Side-chain swaps in a minibinder for a DUF4019 protein

The starting design is a helical, 80-residue minibinder that sits against a DUF4019 domain-containing protein from unclassified Acidobacteriota, possibly a single domain of that protein. Every structure and binding effect described here is a computational prediction, not a measurement.

Target sequence: MRRVSGLLLAGAIMLLPAFSQGHGGVRAQAAQALTFEGDMALWSVAIKPDKTADFEQIMNKVREALTKSDKPERKQQAAGWKLLKSTSKMPDGNVVYTHVIHPVVKGADYTIMAILYEGFPDPGEQRSLYELYRGSFGANLSLVGGSVAVDLAK

Starting design: DEFSDEETEKYAKELSKTKDMKDLLSINKSPDNQKSIEKFMKAVGKTGDVKKAFDKYIKGTNMLYDDQYVAFKIVEKFVQ

Co-folded model of the target and the binder:
Amino acid sequence: MRRVSGLLLAGAIMLLPAFSQGHGGVRAQAAQALTFEGDMALWSVAIKPDKTADFEQIMNKVREALTKSDKPERKQQAAGWKLLKSTSKMPDGNVVYTHVIHPVVKGADYTIMAILYEGFPDPGEQRSLYELYRGSFGANLSLVGGSVAVDLAK
Amino acid sequence: DEFSDEETEKYAKELSKTKDMKDLLSINKSPDNQKSIEKFMKAVGKTGDVKKAFDKYIKGTNMLYDDQYVAFKIVEKFVQ
């Protein structure tokens, strides 16, 4: 198998066309910006008050991407993932949503745009989804991951 | 497979001129985040290893998680 490296950056390399053989091609690396190591996670975000419908539309797109995926971890992520809308607002008027993740799928990426890029591979749609999501977003508020230390029902 | 320092600087400069990278930089204005994105681009320019550079300079910063992922995808596409 020939080594393929630096071809896009080097310009003059004459090895370009020879990429093949028995093993598959080079696989894309995964960024995995948001993963959890515990059993549960609570991730709270502030959403602009006039963009809550846009944010919920994005999260419905996330549900579609998780559900249609061939990856078993995406279906497992969907099974344990709920979005809680707070009944109160922040002093600045932003609306708090909390991702309630129980159980956590260890090693899975919970980055919203990673899931959306996977489920919607068209670059124009990816850009539109990112703009819609990012335009709704006020701030990360908190991220708490962990394991049950005491189960008060036991 | 590594580039010289001069080639690395040219790579990062060309990448920073793309629309998608300009847009990402415009929403991540803090000096720390700007510097992290610059270090990321230069590290990829030097070694071609996007994942290693991401883990070193982008992951775990105070950039939004989705901005971190989009930074990765912009650079990954540019390398291809």
């Amino acid at each position: 198998m020939r080594r393929v490296s630096g071809l896009l950056l080097a310009g003059a390399i004459m090895l370009l066309p020879a990429f093949s053989q028995g093993h598959g091609g080079v696989r894309a690396q995964a960024a995995q910006a948001l993963t959890f190591e515990g059993d549960m996670a609570l991730w709270s975000v502030a959403i602009k008050p006039d963009k809550t419908a846009d944010f919920e539309q994005i999260m419905n797109k996330v549900r579609e991407a998780l559900t249609k995926s061939d990856k078993p971890e995406r279906k497992q992520q969907a099974a344990g993932w709920k979005l809680l809308k707070s009944t109160s607002k922040m002093p600045d008027g932003n609306v708090v949503y909390t991702h309630v993740i129980h159980p956590v799928v260890k090693g899975a990426d919970y980055t919203i745009m990673a899931i959306l890029y996977e489920g919607f591979p068209d670059p124009g749609e990816q850009r539109s989804l990112y703009e819609l999501y990012r335009g709704s977003f006020g701030a990360n508020l908190s991220l708490v991951g962990g394991s049950v230390a005491v189960d008060l029902a036991k | 497979d590594e580039f010289s320092d001069e080639e690395t600087e040219k790579y990062a400069k060309e990448l920073s001129k793309t629309k998608d990278m300009k847009d990402l930089l415009s929403i991540n204005k803090s000096p720390d985040n700007q510097k992290s994105i610059e270090k990321f681009m230069k590290a990829v320019g030097k070694t071609g290893d996007v994942k290693k550079a991401f883990d070193k300079y982008i992951k775990g910063t105070n950039m939004l998680y989705d901005d971190q992922y989009v930074a990765f995808k912009i650079v990954e596409k540019f390398v291809q």

The binder's fifth helix supplies much of the interface. Its Asp66 hydrogen-bonds to target Tyr133 and the backbone of target Ile112 and Met113, while its Asp67 pairs with target Arg134 and hydrogen-bonds to target Tyr130. Farther along, binder Tyr69, Val70 and Lys73 cover the surface around target Met113 and Tyr117. The second helix meets target Arg127 and Arg134, and the fourth rests on the target loop around Ala31. This design is the first baseline, and any mutant predicted to bind better takes its place.

Where does the mutant with F72H and Q80M stand relative to the baseline? It is about level in predicted binding, so neither swap is kept. In the fifth helix, binder Phe72 lies against target Gln29 and Ala31, and the smaller histidine retains only Ala31. The binder's last residue has no lasting contact as either glutamine or methionine. As the binder shifts, its Leu24 reaches target Tyr130 and its Tyr65 hydrogen-bonds to target Gln32, which may offset the loss.

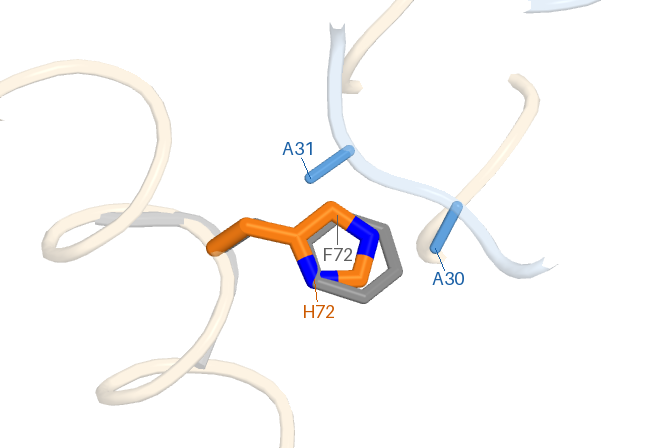
F72H near target Ala30 and Ala31, with the old side chain in gray, the new one in orange and target residues in blue. Throughout, dashed lines are the polar contacts of just the one model drawn; the text goes by what most predictions agree on, which may be fewer bonds.

Does the mutant with L64G and D66V lose affinity for the target? Yes, predicted affinity falls sharply, and no reliable bound arrangement emerges. Glycine removes the loop side chain that rested on target Arg134 and Phe137, and valine cannot accept the hydrogen bonds that binder Asp66 received. Either loss could matter, and this pair cannot separate them.

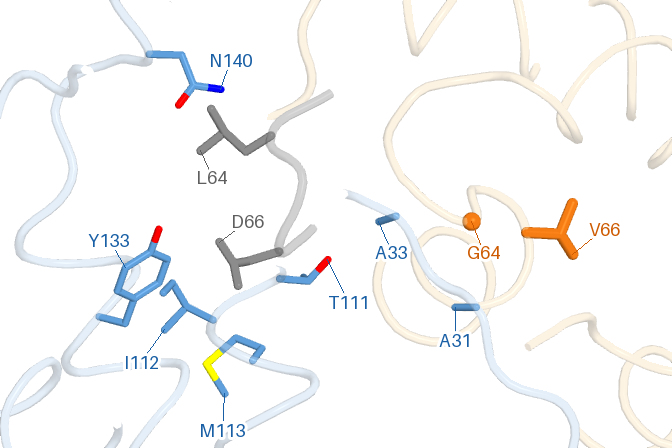
L64G and D66V laid onto the baseline pose, with target Ile112, Met113, Tyr133 and Asn140.

Is D66R an upgrade? No, it is a large predicted downgrade, with no dependable placement on the target. Binder Asp66 offers a compact carboxylate to the backbone at the start of a target helix, where amide groups typically need an acceptor. Arginine is long, positive and a hydrogen-bond donor, so it probably fits neither the space nor the chemistry.

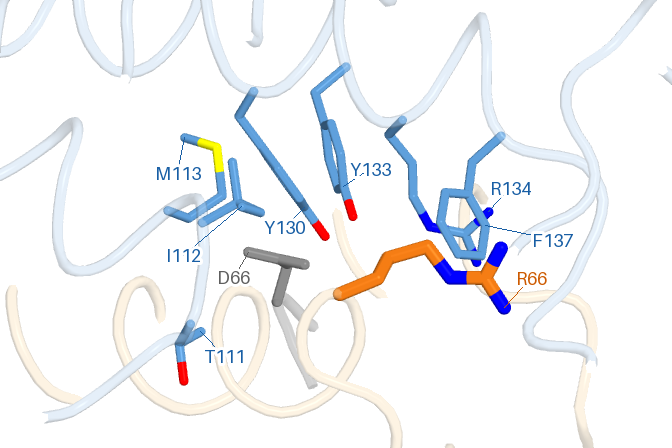
D66R laid onto the baseline pose, with target Ile112, Met113, Tyr133 and Arg134.

What do D1E and F3L together do to binding? They leave predicted binding about unchanged and are not carried forward. In the binder's opening loop, Glu1 gives up the aspartate's faint contact with target Ser5. Binder Leu3 settles against target Leu8, where phenylalanine had no consistent partner. This exchange at the edge of the interface appears to count for little.

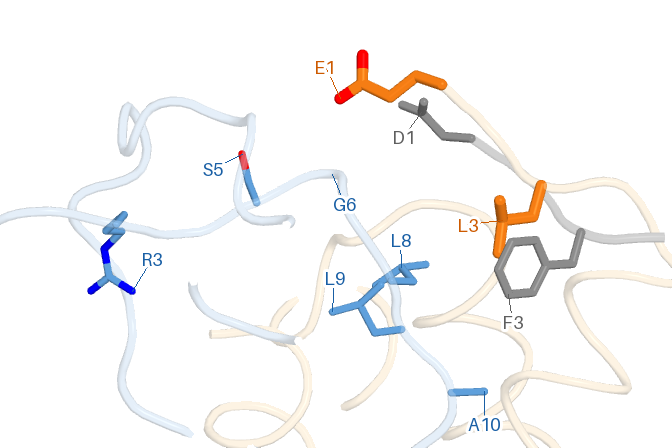
D1E and F3L near target Ser5, Leu8 and Leu9.

Does Y65E compromise binding relative to the baseline? No, it is a predicted improvement, and this mutant becomes the baseline. At the start of the fifth helix, binder Tyr65 lay against target Ala33, Leu34 and Trp43, whereas glutamate keeps only Leu34. The binder moves away from target Gln29, while its Asp23, Leu24 and Asp66 gain contact with target Glu131, Tyr130 and Thr111, respectively. Removing the bulky ring may let it settle better against the target's helices.

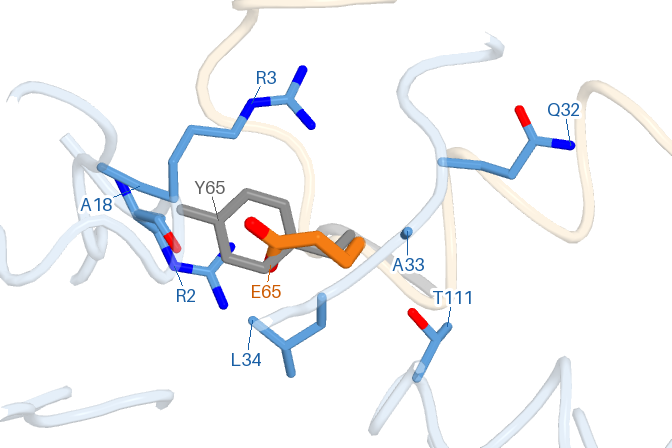
Y65E beside target Gln32, Ala33, Leu34 and Thr111.

Where does L64F place the binder relative to the baseline? It falls behind in predicted binding. Phenylalanine in this binder loop meets the same target residues as leucine, namely Arg134, Phe137 and Asn140. However, the binder shifts and its Glu65 leaves target Leu34. Both side chains are hydrophobic, so the larger, flatter shape is the likely problem.

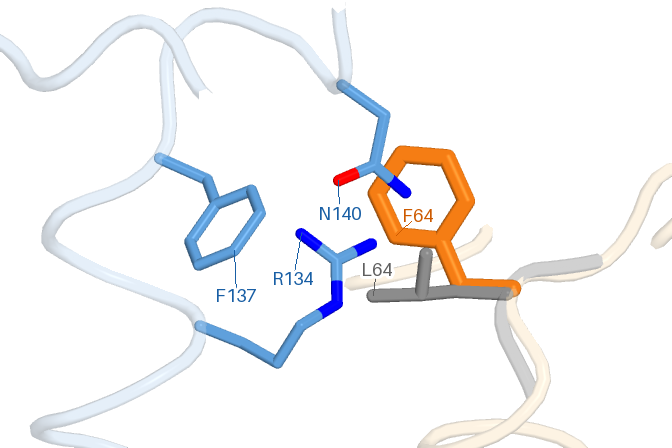
L64F with target Arg134, Phe137 and Asn140.

Does the D66T mutant lose affinity? Yes, it is predicted to bind more weakly. Binder Thr66 still hydrogen-bonds to the backbone of target Met113, but the bonds to target Ile112 and Tyr133 disappear. Binder Lys19 and Asp23 also part from target Glu131. A short, neutral hydroxyl apparently replaces only some of what the carboxylate does.

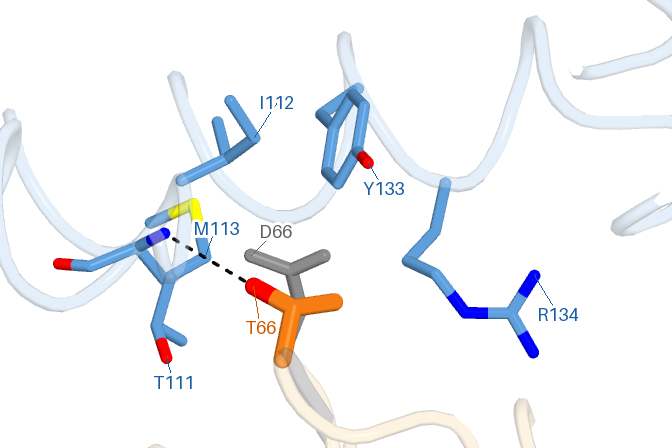
D66T with target Ile112, Met113 and Tyr133.

Is K19F an upgrade? No, it is computed to be a downgrade. In the second helix, binder Lys19 lies along target Arg127 and forms a salt bridge with target Glu131. Phenylalanine keeps only the Arg127 contact. A rigid aromatic ring may suit this charged surface less well than a flexible, polar side chain.

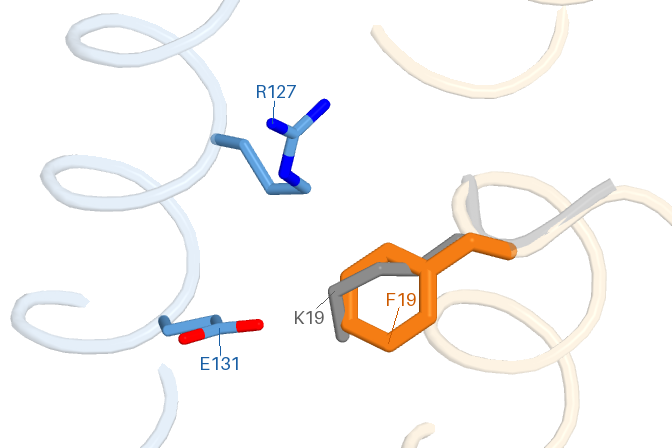
K19F beside target Arg127 and Glu131.

What does K59F do to binding? It impairs modelled binding. Binder Lys59, in the loop before the fifth helix, rests on target Ala31, while phenylalanine merely grazes target Gln32. Binder Asp23 also loses touch with target Glu131. The ring seems unable to reproduce the lysine's fit, despite offering more hydrophobic surface.

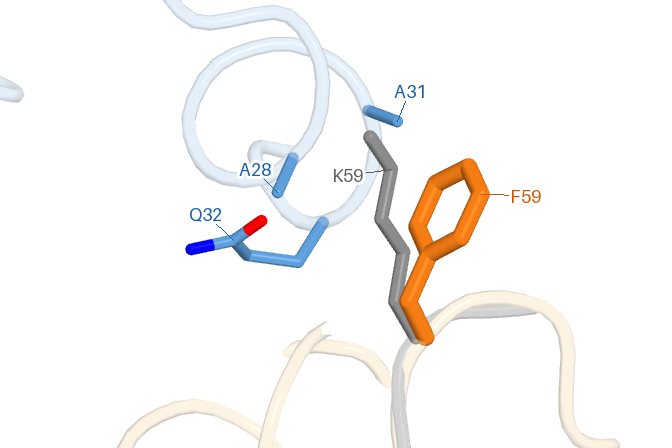
K59F near target Ala28, Ala31 and Gln32.

Does Y69S compromise binding? Yes, predicted binding suffers severely, and the binder's position becomes uncertain. Binder Tyr69 extends from the fifth helix across target Met113, Ala114 and Tyr117. Serine retains a hydroxyl but lacks the ring's reach and breadth, so it probably leaves this largely hydrophobic patch uncovered.

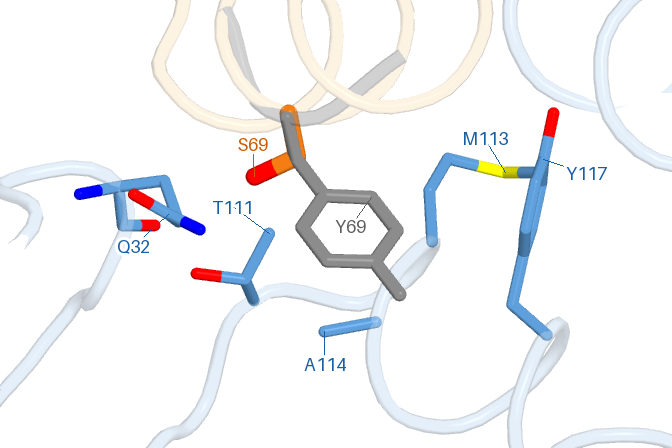
Y69S laid onto the baseline pose, with target Met113, Ala114 and Tyr117.

Where does the D66E mutant stand against the baseline? It is predicted to trail. Binder Glu66 preserves the negative charge and the hydrogen bonds to the backbone of target Ile112 and Met113, but loses the bond to target Tyr133. In the shifted complex, binder Leu64 leaves target Asn140, and binder Lys19 approaches the likewise positive target Arg127. The extra methylene suggests itself as the cause: this site seems to select for length as well as charge.

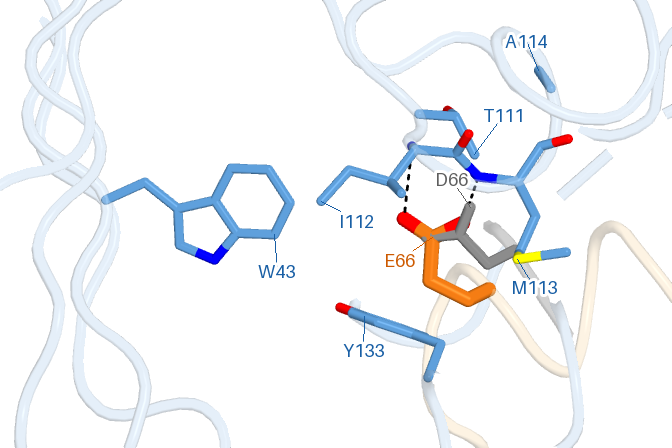
D66E with target Thr111, Ile112, Met113 and Tyr133.

Does the D23L mutant lose affinity for the target? No, it gains predicted affinity, and D23L joins Y65E in the baseline. Binder Asp23, in the second helix, held a negative charge close to target Glu131. Leucine instead nestles against target Arg127, Tyr130 and Glu131. Relief of repulsion and better nonpolar contact plausibly outweigh the loss of the salt bridge from binder Lys19 to target Glu131. Even charged residues have carbon stems that a leucine can lean on.

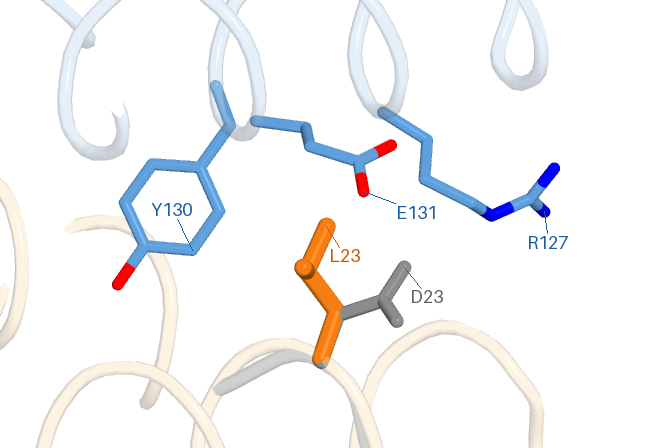
D23L with target Arg127, Tyr130 and Glu131.

Is K19W an upgrade? No, the prediction is a downgrade. Binder Trp19 touches target Arg127 just as lysine does, so the contacts do not explain the result. This baseline already lacks the salt bridge to target Glu131, which suggests that the cost of an aromatic ring here goes beyond breaking that pair.

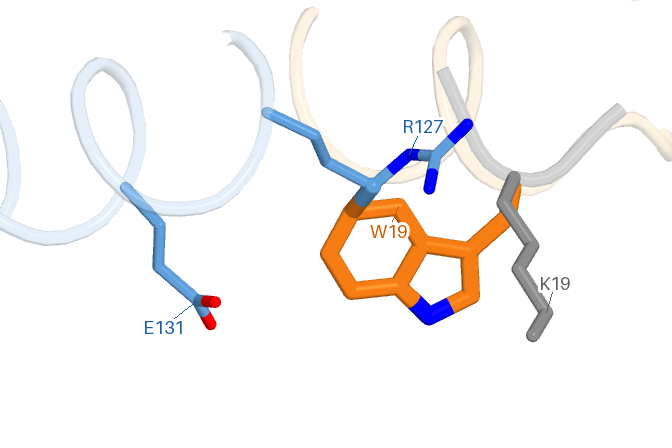
K19W beside target Arg127 and Glu131.

How does Q68K affect binding? Predicted binding stays about the same, and the baseline stands. Either side chain at this position in the binder's fifth helix only brushes target Gln32. Binder Tyr69 gains contact with target Thr111 while binder Glu65 loses target Leu34, apparently an even trade.

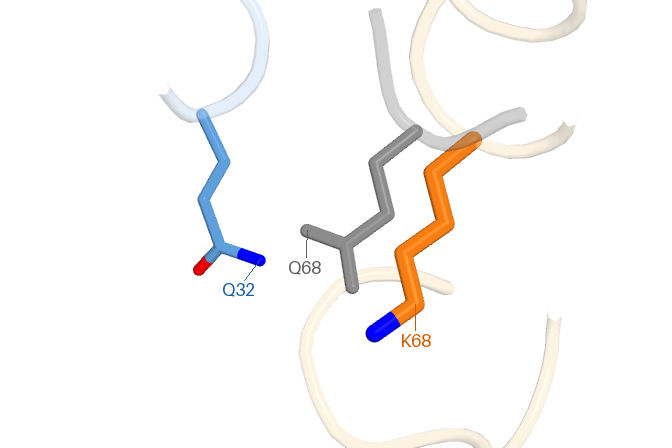
Q68K near target Gln32.

Does K73D compromise binding relative to the baseline? Yes, the predicted loss is large, and no trustworthy complex results. Binder Lys73 reaches from the fifth helix to lie against target Tyr117. Lysine's long carbon chain and positive tip both suit an aromatic neighbor, and a short, negative aspartate offers neither, which may explain the loss.

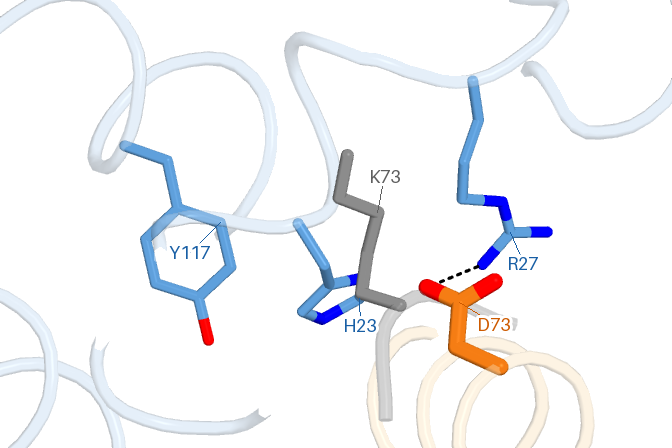
K73D with target His23, Arg27 and Tyr117.

Where does the mutant with G45I and Q68K stand? It is ahead in predicted binding, and both swaps enter the baseline. Binder position 45, in the third helix, has no persistent target contact before or after, and binder Lys68 only skims target Gln32. Elsewhere, binder Glu65 gains a hydrogen bond to Gln32, and binder Tyr69 meets target Thr111. Because Q68K alone was neutral, G45I appears to contribute, by itself or together with the lysine. It might act through the binder's own fold, but the contacts do not show how.

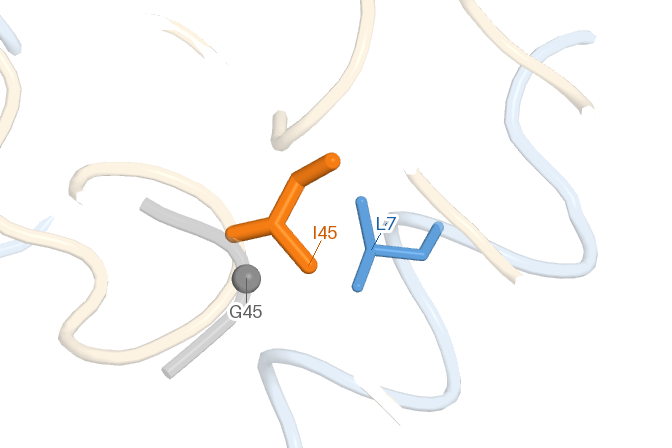
G45I with target Leu7.

Does the V79L mutant lose affinity? No, predicted affinity is roughly preserved, and the swap is not kept. Near the end of the fifth helix, binder Val79 has no regular target partner, and leucine makes only glancing contact with target Ser20. That is probably too little to matter.

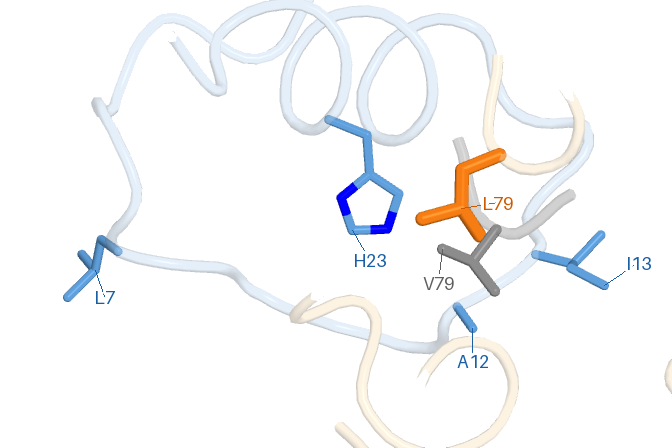
V79L with target Leu7, Ala12, Ile13 and His23.

Is K68L an upgrade? No, it is a modelled downgrade. Binder Leu68 grazes target Ala31 as well as Gln32 without seating firmly. Binder Leu23 gains contact with target Arg127, but binder Glu65 loses its hydrogen bond to Gln32 and binder Tyr69 leaves target Thr111. The cost may therefore come from unsettling the neighbors.

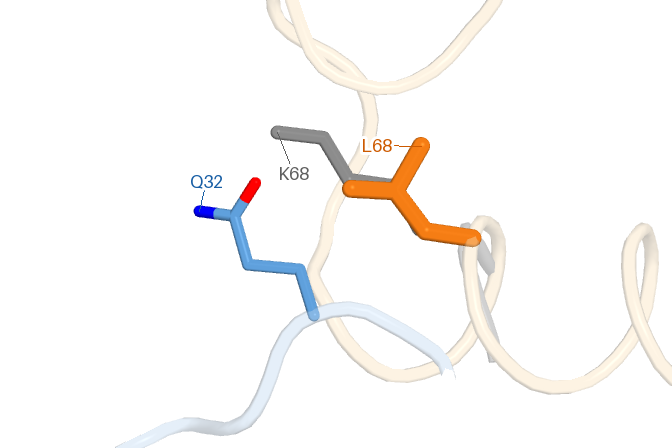
K68L near target Gln32.

What do E65I and K77N together do to binding? They leave it about unchanged in the prediction, so neither is adopted. Binder Ile65 rests on target Gln32 and Thr111, replacing glutamate's hydrogen bond to Gln32 and contact with Leu34. Farther along the helix, binder Asn77 drops the lysine's faint touch on target Pro123. Binder Lys68 now hydrogen-bonds to Gln32, while binder Lys59, Leu64 and Asp66 lose target Gln32, Asn140 and Thr111, respectively. Position 65 may not require a charge, though the second swap clouds that reading.

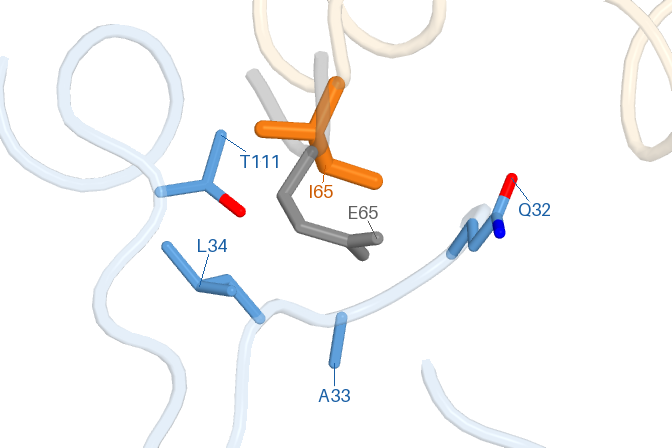
E65I with target Gln32, Ala33, Leu34 and Thr111.

The best design overall carries D23L, G45I, Y65E and Q68K. It is predicted to bind far better than the start, and its interface is modelled with confidence.

Final design: DEFSDEETEKYAKELSKTKDMKLLLSINKSPDNQKSIEKFMKAVIKTGDVKKAFDKYIKGTNMLEDDKYVAFKIVEKFVQ

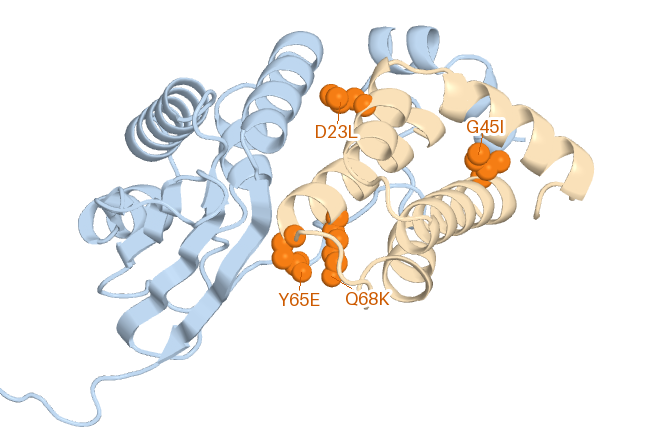
The whole final complex, with the target in pale blue, the binder in pale orange and the side chains that differ from the start as orange spheres.

Against this target, the predictions favor a binder anchored by its fifth helix. That means aspartate at 66 for target Tyr133 and the Ile112 and Met113 backbone, a broad tyrosine ring at 69, and a long lysine at 73 against target Tyr117. Binder Asp20 and Asp67 pair with target Arg127 and Arg134, and binder Val70 adds hydrophobic contact, although no swap tests these positions.

Around that core, the predictions favor leucine at binder positions 23 and 64, lysine at 19 and 59, something smaller than tyrosine at 65, and isoleucine at 45 together with lysine at 68. They disfavor aspartate at 23 or 73, aromatic rings at 19, 59 or 64, leucine at 68, a small side chain at 69, and every tested replacement for binder Asp66, even glutamate.